Engineer: The target is barstar, the barnase inhibitor: MSATEAVVVMDGTRLVGHDKFHDSFAETFGFPDFYGRNMDAWIDCMSCLDDPDAGMSKLTIEPGKALTVRINNYLHFKDAAPQQWVDLMECAAFVNWRRTEKGRGAVLALAFYD

The starting antibody Fv, with heavy (HC) and light (LC) chains each numbered sequentially: VH: QVQLQESGAGLVKPSETLSLTCGVAGGSSRLYRLSWIRQPPGKGLEWIGEIDSYRYTTYNPSLKSRVTISVDTSKSQFSLKLSSVTAADTAVYYCARRDIGSPQYGAFRYWGQGTLVTVSS VL: DIQMTQSPSILSASVGDRVTITCRASQSSHFPVAWYQQKPGKAPTLVIYDTTKLQSGVPSRFSGTESGTEFTLTISSLQPDDFATYYCQQSHGNPITFGQGTKLEIK

This is the structural model for those sequences.
């Protein structure tokens, strides 16, 4: 399924807490077995979404496209884990910044649904 | 910039607990991780574990059963306790800091000077 | 575990030489690597971050590259200040791991 509008839906209630956050992303994206369950590792994996040969995610998109991660129940996540919320936003922005610094396009967008 | 300084007893008896503190001065990033890293004399570097700005700890699986890292924000310090030590735990112990969301995010940009801890009767 | 295997263990070289130190990851996935310099009795200092980026204050004779699971630190024209032990490091996996080190000695 080639998606010109690539969207992944995640449940904000399942992102509350360190273990749930990393479990949810690792399952949804198919991060490698050695995934370190920290935001450095998250940045590494998400920076490679358009490179299926990188071995950092099973879920990939076409080069030059961006993936939207839609977070349902976002107010629950934001209210229950405000620091994780800020970290998610800042690290997603950093993924795109890091790619731009290397001459590549942005790869990741966040959408918040209540 | 960030300054890190290790302190604690330089001599620990076998089977006892190694206890160190690291004073942290400077720095304003809230996306930090504070690590303990050790180096036996003449050997390489071994990461022990870290604590992040939310007090979440992650430990090297090889040491997990014996290690505790904690933070005292009122004193701007974080600490290491390593229980049941043996001669194999003799090393220079460093505290170090890495920041998420900076260009150097995975790297230890800031290191303390290190302190030698000897495990001996 | 992501193991970082560094070679050579000891490298003898002369001032002015081009030297290359290699670090191989046990995993085939791409992740950033850092390189550190350590002089006797001192803490490590950051030389290269994000695989290829030069830390502020480090001379431009230092460079980092990657190919597959192999990461390389190169010093293009060795200076007296460069004789030290060098370590690679990854933080993607748990535990964070360093290479075993390469001692760069004067010939």
């Amino acid at each position: 399924m080639s998606a010109t509008e690539a969207v992944v839906v995640m449940d904000g209630t399942r992102l509350v807490g360190h273990d749930k956050f990393h479990d949810s992303f690792a399952e949804t994206f198919g991060f490698p077995d050695f995934y370190g369950r920290n935001m450095d590792a998250w940045i590494d994996c998400m920076s490679c979404l358009d490179d299926p040969d990188a071995g950092m995610s099973k879920l990939t998109i076409e080069p030059g496209k961006a993936l939207t991660v839609r977070i349902n129940n976002y107010l629950h996540f934001k209210d229950a884990a405000p620091q994780q919320w800020v970290d998610l936003m800042e690290c997603a922005a950093f993924v795109n910044w890091r790619r731009t610094e290397k001459g590549r396009g942005a790869v990741l967008a966040l959408a918040f649904y209540d | 910039q960030v300054q890190l300084q290790e302190s604690g007893a330089g001599l620990v008896k076998p089977s006892e607990t190694l206890s160190l503190t690291c004073g942290v001065a400077g720095g304003s990033s809230r996306l930090y991780r504070l690590s303990w890293i050790r180096q036996p004399p003449g050997k390489g570097l071994e990461w022990i574990g870290e604590i992040d700005s939310y007090r979440y700890t992650t430990y090297n699986p090889s040491l997990k059963s014996r290690v505790t890292i904690s933070v005292d924000t009122s004193k701007s310090q974080f600490s290491l306790k390593l229980s049941s030590v043996t001669a194999a735990d003799t090393a220079v112990y460093y505290c170090a800091r890495r920041d998420i969301g900076s260009p150097q995010y995975g790297a230890f940009r800031y290191w303390g000077q290190g302190t030698l801890v000897t495990v001996s009767s | 575990d992501i193991q970082m295997t560094q070679s050579p263990s000891i490298l003898s070289a002369s001032v002015g030489d081009r030297v290359t130190i290699t670090c191989r990851a046990s995993q085939s996935s791409h992740f950033p690597v850092a390189w550190y310099q350590q002089k006797p009795g001192k803490a490590p200092t950051l030389v290269i971050y994000d695989t290829t980026k030069l830390q502020s204050g480090v001379p431009s004779r230092f460079s980092g590259t990657e190919s597959g699971t192999e990461f390389t630190l190169t010093i293009s024209s060795l200076q007296p200040d460069d004789f030290a032990t060098y370590y690679c490091q990854q933080s993607h996996g748990n535990p964070i791991t360093f290479g075993q080190g390469t001692k760069l000695e004067i010939k």

Analyst: All structures and binding effects here are computed, not measured.

Engineer: Would the mutant HC Y54->S + HC G106->L lose grip on the target? HC Y54 lies against target Q83 and D87, hydrogen-bonding to the latter, while HC G106 grazes target D40.

Analyst: Yes, its predicted grip loosens sharply, so the start remains our reference. No reliable pose emerges. Serine may be too short to replace the ring, or leucine too bulky for glycine's place.

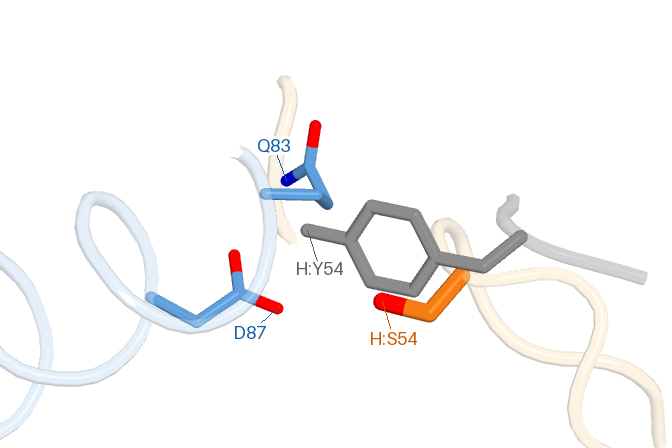
HC Y54->S near target Q83 and D87, with the old side chain gray, the new one orange and target residues blue. Throughout, dashed lines are the polar contacts of just the one model drawn; a bond that most other predictions lack is treated as absent in the text.

Engineer: Does HC Y56->N + LC H92->R reduce affinity? HC Y56 hydrogen-bonds to target H18. LC H92 sits among target F34, A41, D44 and M56, bonding to D44 and the G36 backbone.

Analyst: Yes, predicted affinity falls far below the reference. The binder cannot be placed confidently, perhaps because both rings lose their packing.

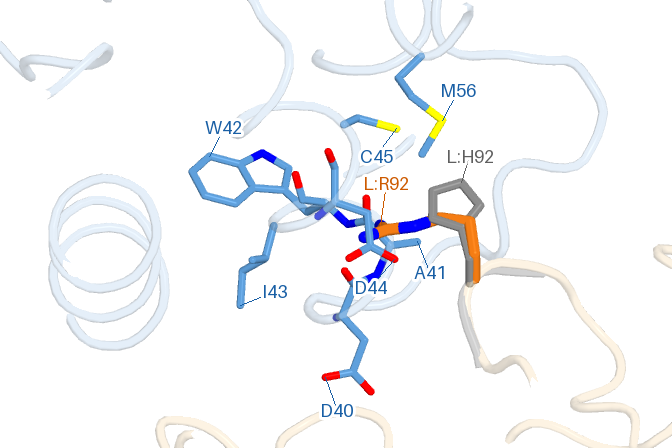
LC H92->R, overlaid on the reference pose, near target A41, D44 and M56.

Engineer: How would you describe the impact of HC I100->L + HC G106->K? The isoleucine rests on target M39, and the glycine skims target D40.

Analyst: Negative, the prediction says, and the reference stands. There is no dependable pose to inspect, though both mutants enlarging HC G106 fare poorly, suggesting limited room.

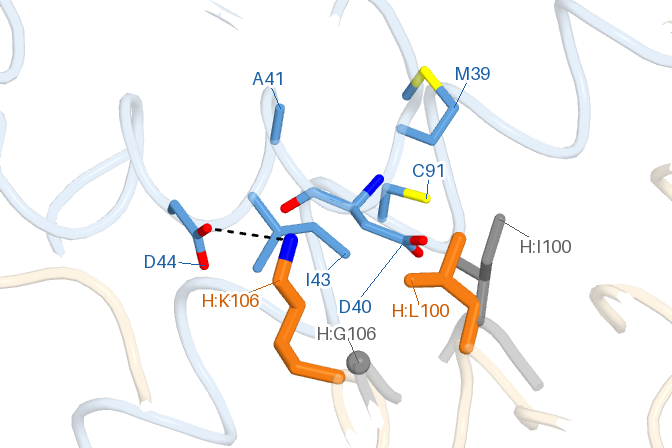
HC I100->L + HC G106->K near target M39, D40 and I43.

Engineer: Would HC T58->Y + LC H92->F loosen the grip? HC T58 has no steady contact, and LC H92 makes that hydrogen bond to target D44.

Analyst: No, the modelled grip tightens, and this becomes the reference. HC Y58 bonds to target H18 and touches N38. LC F92 gives up the D44 bond but keeps the backbone bond and adds target P32, Y35 and C45. This largely nonpolar pocket probably suits phenylalanine, although either swap could supply the gain.

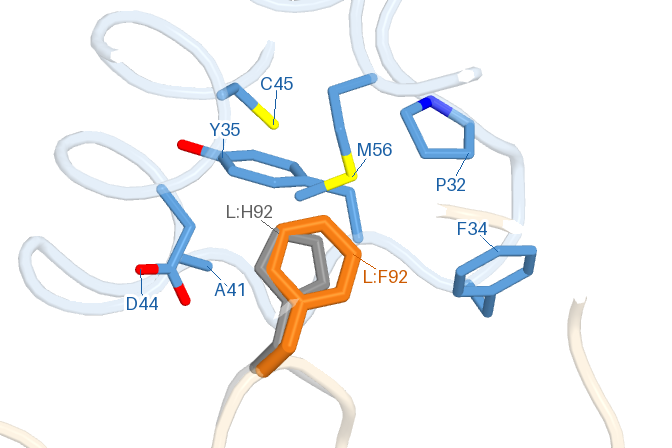
LC H92->F among target P32, F34, Y35, C45 and M56.

Engineer: Does HC G101->L reduce affinity? That glycine has no lasting target contact.

Analyst: No, it raises predicted affinity and joins the reference. Leucine reaches target E90, C91 and F94, likely burying helix surface that glycine leaves uncovered. As the only swap, it earns the credit.

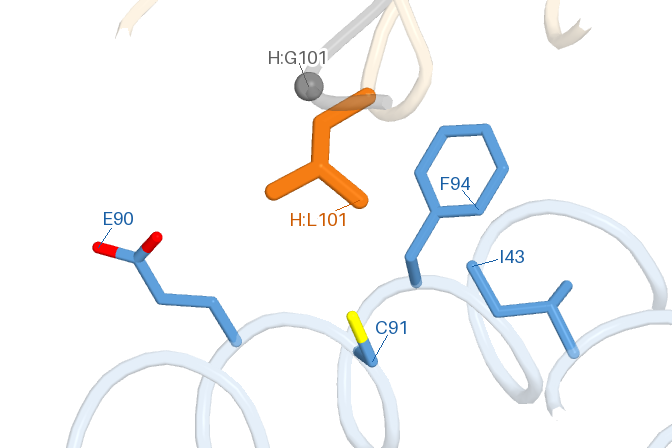
HC G101->L beside target E90, C91 and F94.

Engineer: What is the impact of HC R98->K + LC F92->Y? HC R98 forms a salt bridge with target D40, and LC F92 fills the pocket by target F34.

Analyst: Strongly negative in the prediction, so neither is kept. Lysine preserves the bridge, but tyrosine touches only target F34, D44 and M56, and bonds to the target backbone at G36, A54 and G55 disappear. The pocket may have trouble accommodating the hydroxyl, though lysine could contribute.

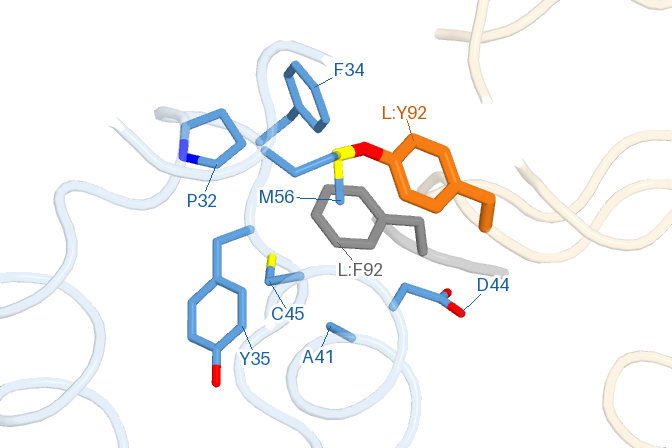
LC F92->Y among target F34, Y35, D44 and M56.

Engineer: Would HC Y105->R lose grip? The tyrosine contacts target D40, I43, D44, F94 and R98, with hydrogen bonds to D44 and the D40 backbone.

Analyst: No, the computed grip stays about the same, and the reference keeps tyrosine. Arginine forms salt bridges with target D40 and D44 but approaches the positive target R98, while HC R33 loses its bridge to D40. These effects may cancel.

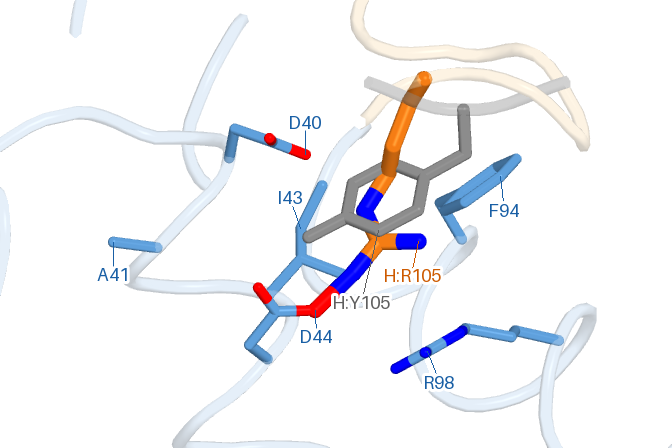
HC Y105->R near target D40, D44, F94 and R98.

Engineer: Does LC S29->T + LC F92->R reduce affinity? LC S29 touches target F34 and bonds to the G55 backbone, near the pocket holding LC F92.

Analyst: Yes, predicted affinity drops steeply, leaving the reference unchanged. Threonine makes no steady contact, and arginine pairs with target D44 but abandons the remaining pocket. A salt bridge seems a poor substitute for that packing.

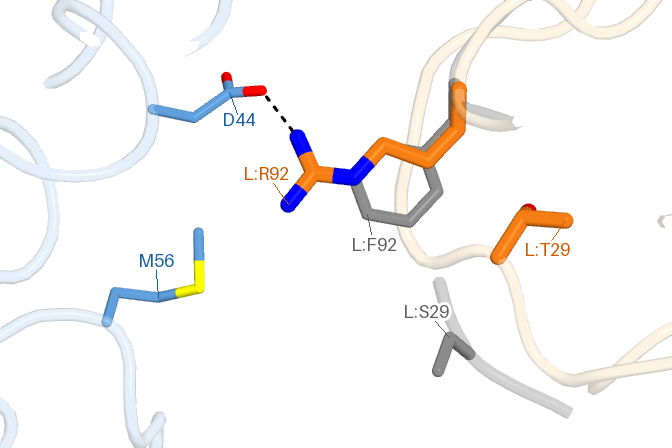
LC S29->T + LC F92->R near target D44 and M56, with the reference overlaid on the new pose.

Engineer: How would HC P103->A + LC P32->D affect binding? HC P103 brushes target W97, and LC P32 leans on target D44.

Analyst: Very negatively, by prediction, so both prolines stay. Alanine still brushes W97, and aspartate bridges to target R98 and K102, but LC F92 loses target Y35 and its G36 bond. The prolines may hold the loops in useful shapes.

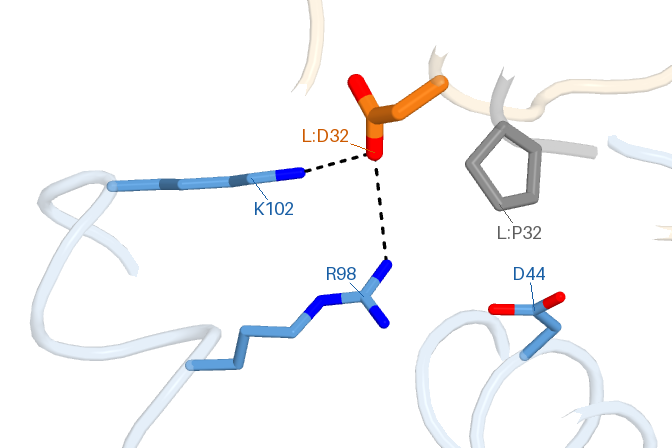
LC P32->D near target D44, R98 and K102.

Engineer: Would HC R33->G + HC R109->A lose grip? HC R33 has a salt bridge to target D40, while HC R109 has no steady target partner.

Analyst: No, the predicted grip tightens greatly, making this the reference. Neither new residue holds the target. Elsewhere, HC Y54 gains target Q84, LC S91 bonds to target D40, and HC Y56 loses its bond to target H18. These small shifts do not explain so large a gain.

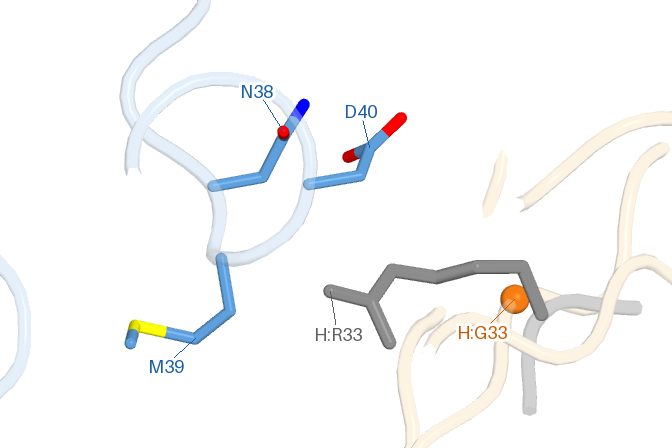
HC R33->G near target N38, M39 and D40.

Engineer: Does HC Y105->R + LC G93->F reduce affinity? HC Y105 now rests on target F94, W97 and R98, and LC G93 just reaches target F34 and G36.

Analyst: Yes, computed affinity falls heavily, and the reference holds. Arginine again bridges target D40 and D44, and phenylalanine meets target F34, but LC S29 and LC H30 lose their bonds to the target backbone. Phenylalanine's bulk is the likelier cause, though arginine's earlier neutrality comes from a different background.

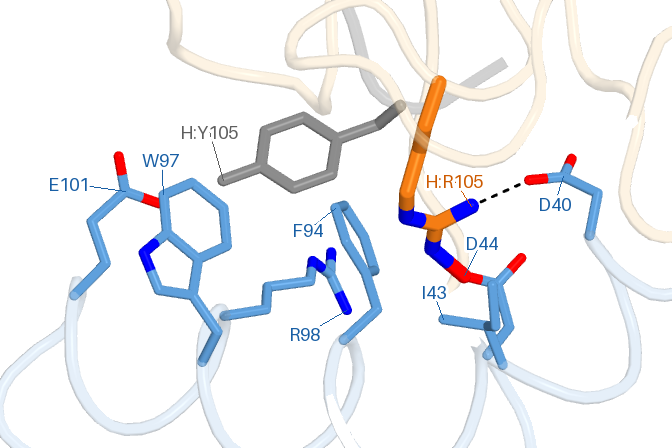
HC Y105->R among target D40, D44, F94, W97 and R98.

Engineer: What impact would HC Y56->I + HC I100->L have? HC Y56 now touches target H18 and bonds to D19, and HC I100 lies against target D40.

Analyst: A negative one is expected, so neither carries forward. Isoleucine keeps H18 but cannot bond to D19, and leucine adds target M39. HC Y58 loses a bond to the target R37 backbone, and HC L101 loses target E90. The losses plausibly outweigh the added packing.

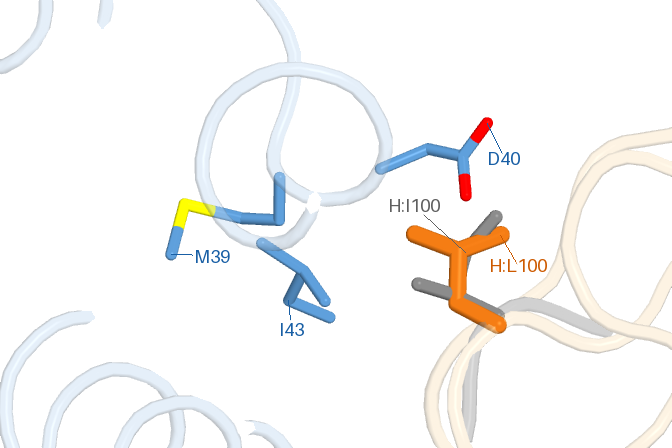
HC I100->L beside target M39, D40 and I43.

Engineer: Would HC L101->M loosen the grip? The leucine covers target E90, C91 and F94.

Analyst: No, the modelled grip is about the same, and leucine stays. Methionine covers the same residues, suggesting that either hydrophobic side chain serves.

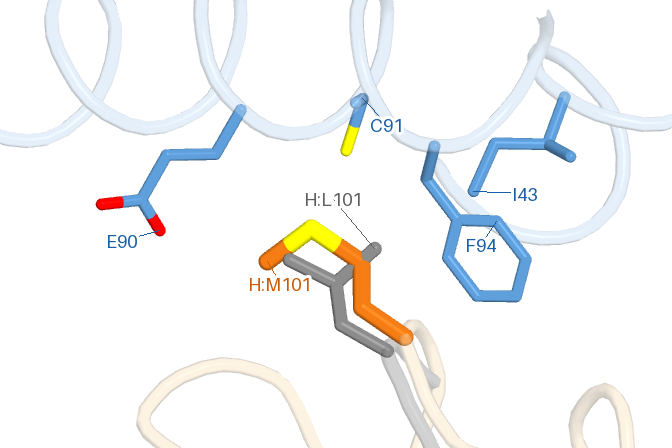
HC L101->M beside target E90, C91 and F94.

Engineer: Does LC S29->G + LC G93->E reduce affinity? LC S29 contacts target F34, G55 and M56, bonding to the G55 backbone, while LC G93 skims target F34 and G36.

Analyst: Yes, predicted affinity is far below the reference, with no trustworthy pose. Glycine removes serine's hydroxyl, and glutamate may crowd LC position 93, as suspected for phenylalanine.

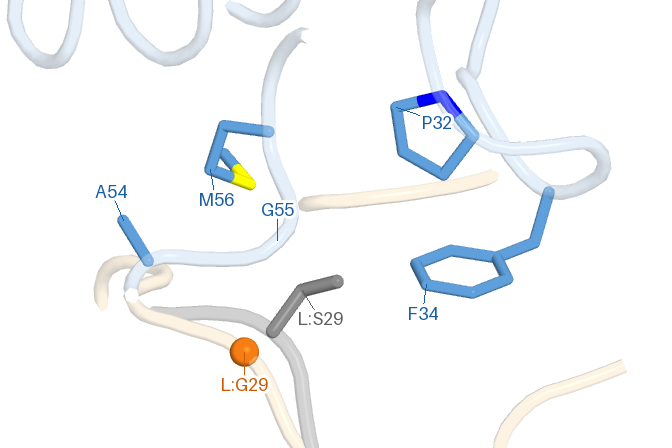
LC S29->G, overlaid on the reference pose, near target F34, G55 and M56.

Engineer: Which design comes out best overall?

Analyst: The one carrying HC R33->G + HC T58->Y + HC G101->L + HC R109->A + LC H92->F. It has a confidently modelled interface and is predicted to bind far better than the start.

Its sequence: VH: QVQLQESGAGLVKPSETLSLTCGVAGGSSRLYGLSWIRQPPGKGLEWIGEIDSYRYTYYNPSLKSRVTISVDTSKSQFSLKLSSVTAADTAVYYCARRDILSPQYGAFAYWGQGTLVTVSS VL: DIQMTQSPSILSASVGDRVTITCRASQSSHFPVAWYQQKPGKAPTLVIYDTTKLQSGVPSRFSGTESGTEFTLTISSLQPDDFATYYCQQSFGNPITFGQGTKLEIK

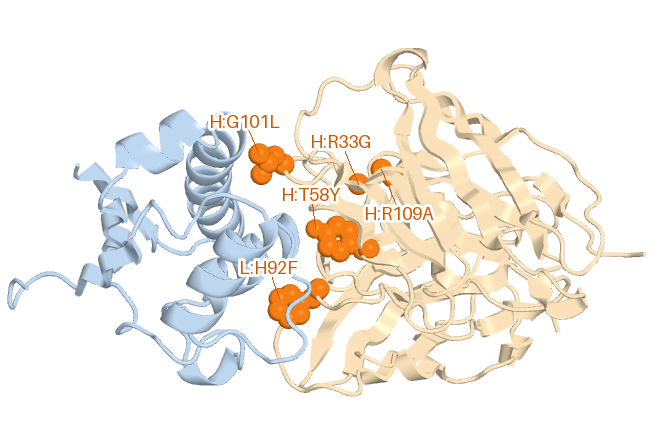
The final complex, with the target pale blue, the binder pale orange and side chains that differ from the start as orange spheres.

Engineer: What does barstar want from a binder?

Analyst: The predictions favor hydrophobic cover in two places: leucine or methionine at HC 101 against target C91 and F94, and phenylalanine at LC 92 in the pocket by target F34. Around these, they favor hydrogen-bonding tyrosines at HC 54, 56 and 58, with LC S29 and LC H30 holding the target backbone. HC R98 pairs with target D40, and LC D50 with target R98 and K102. The preferred design also has small residues in place of arginines at HC 33 and 109.

They disfavor arginine or tyrosine at LC 92, larger residues at LC 93 or HC 106, and salt bridges gained at the cost of backbone bonds. Those cautions come from paired swaps, so the blame on any single position remains an inference.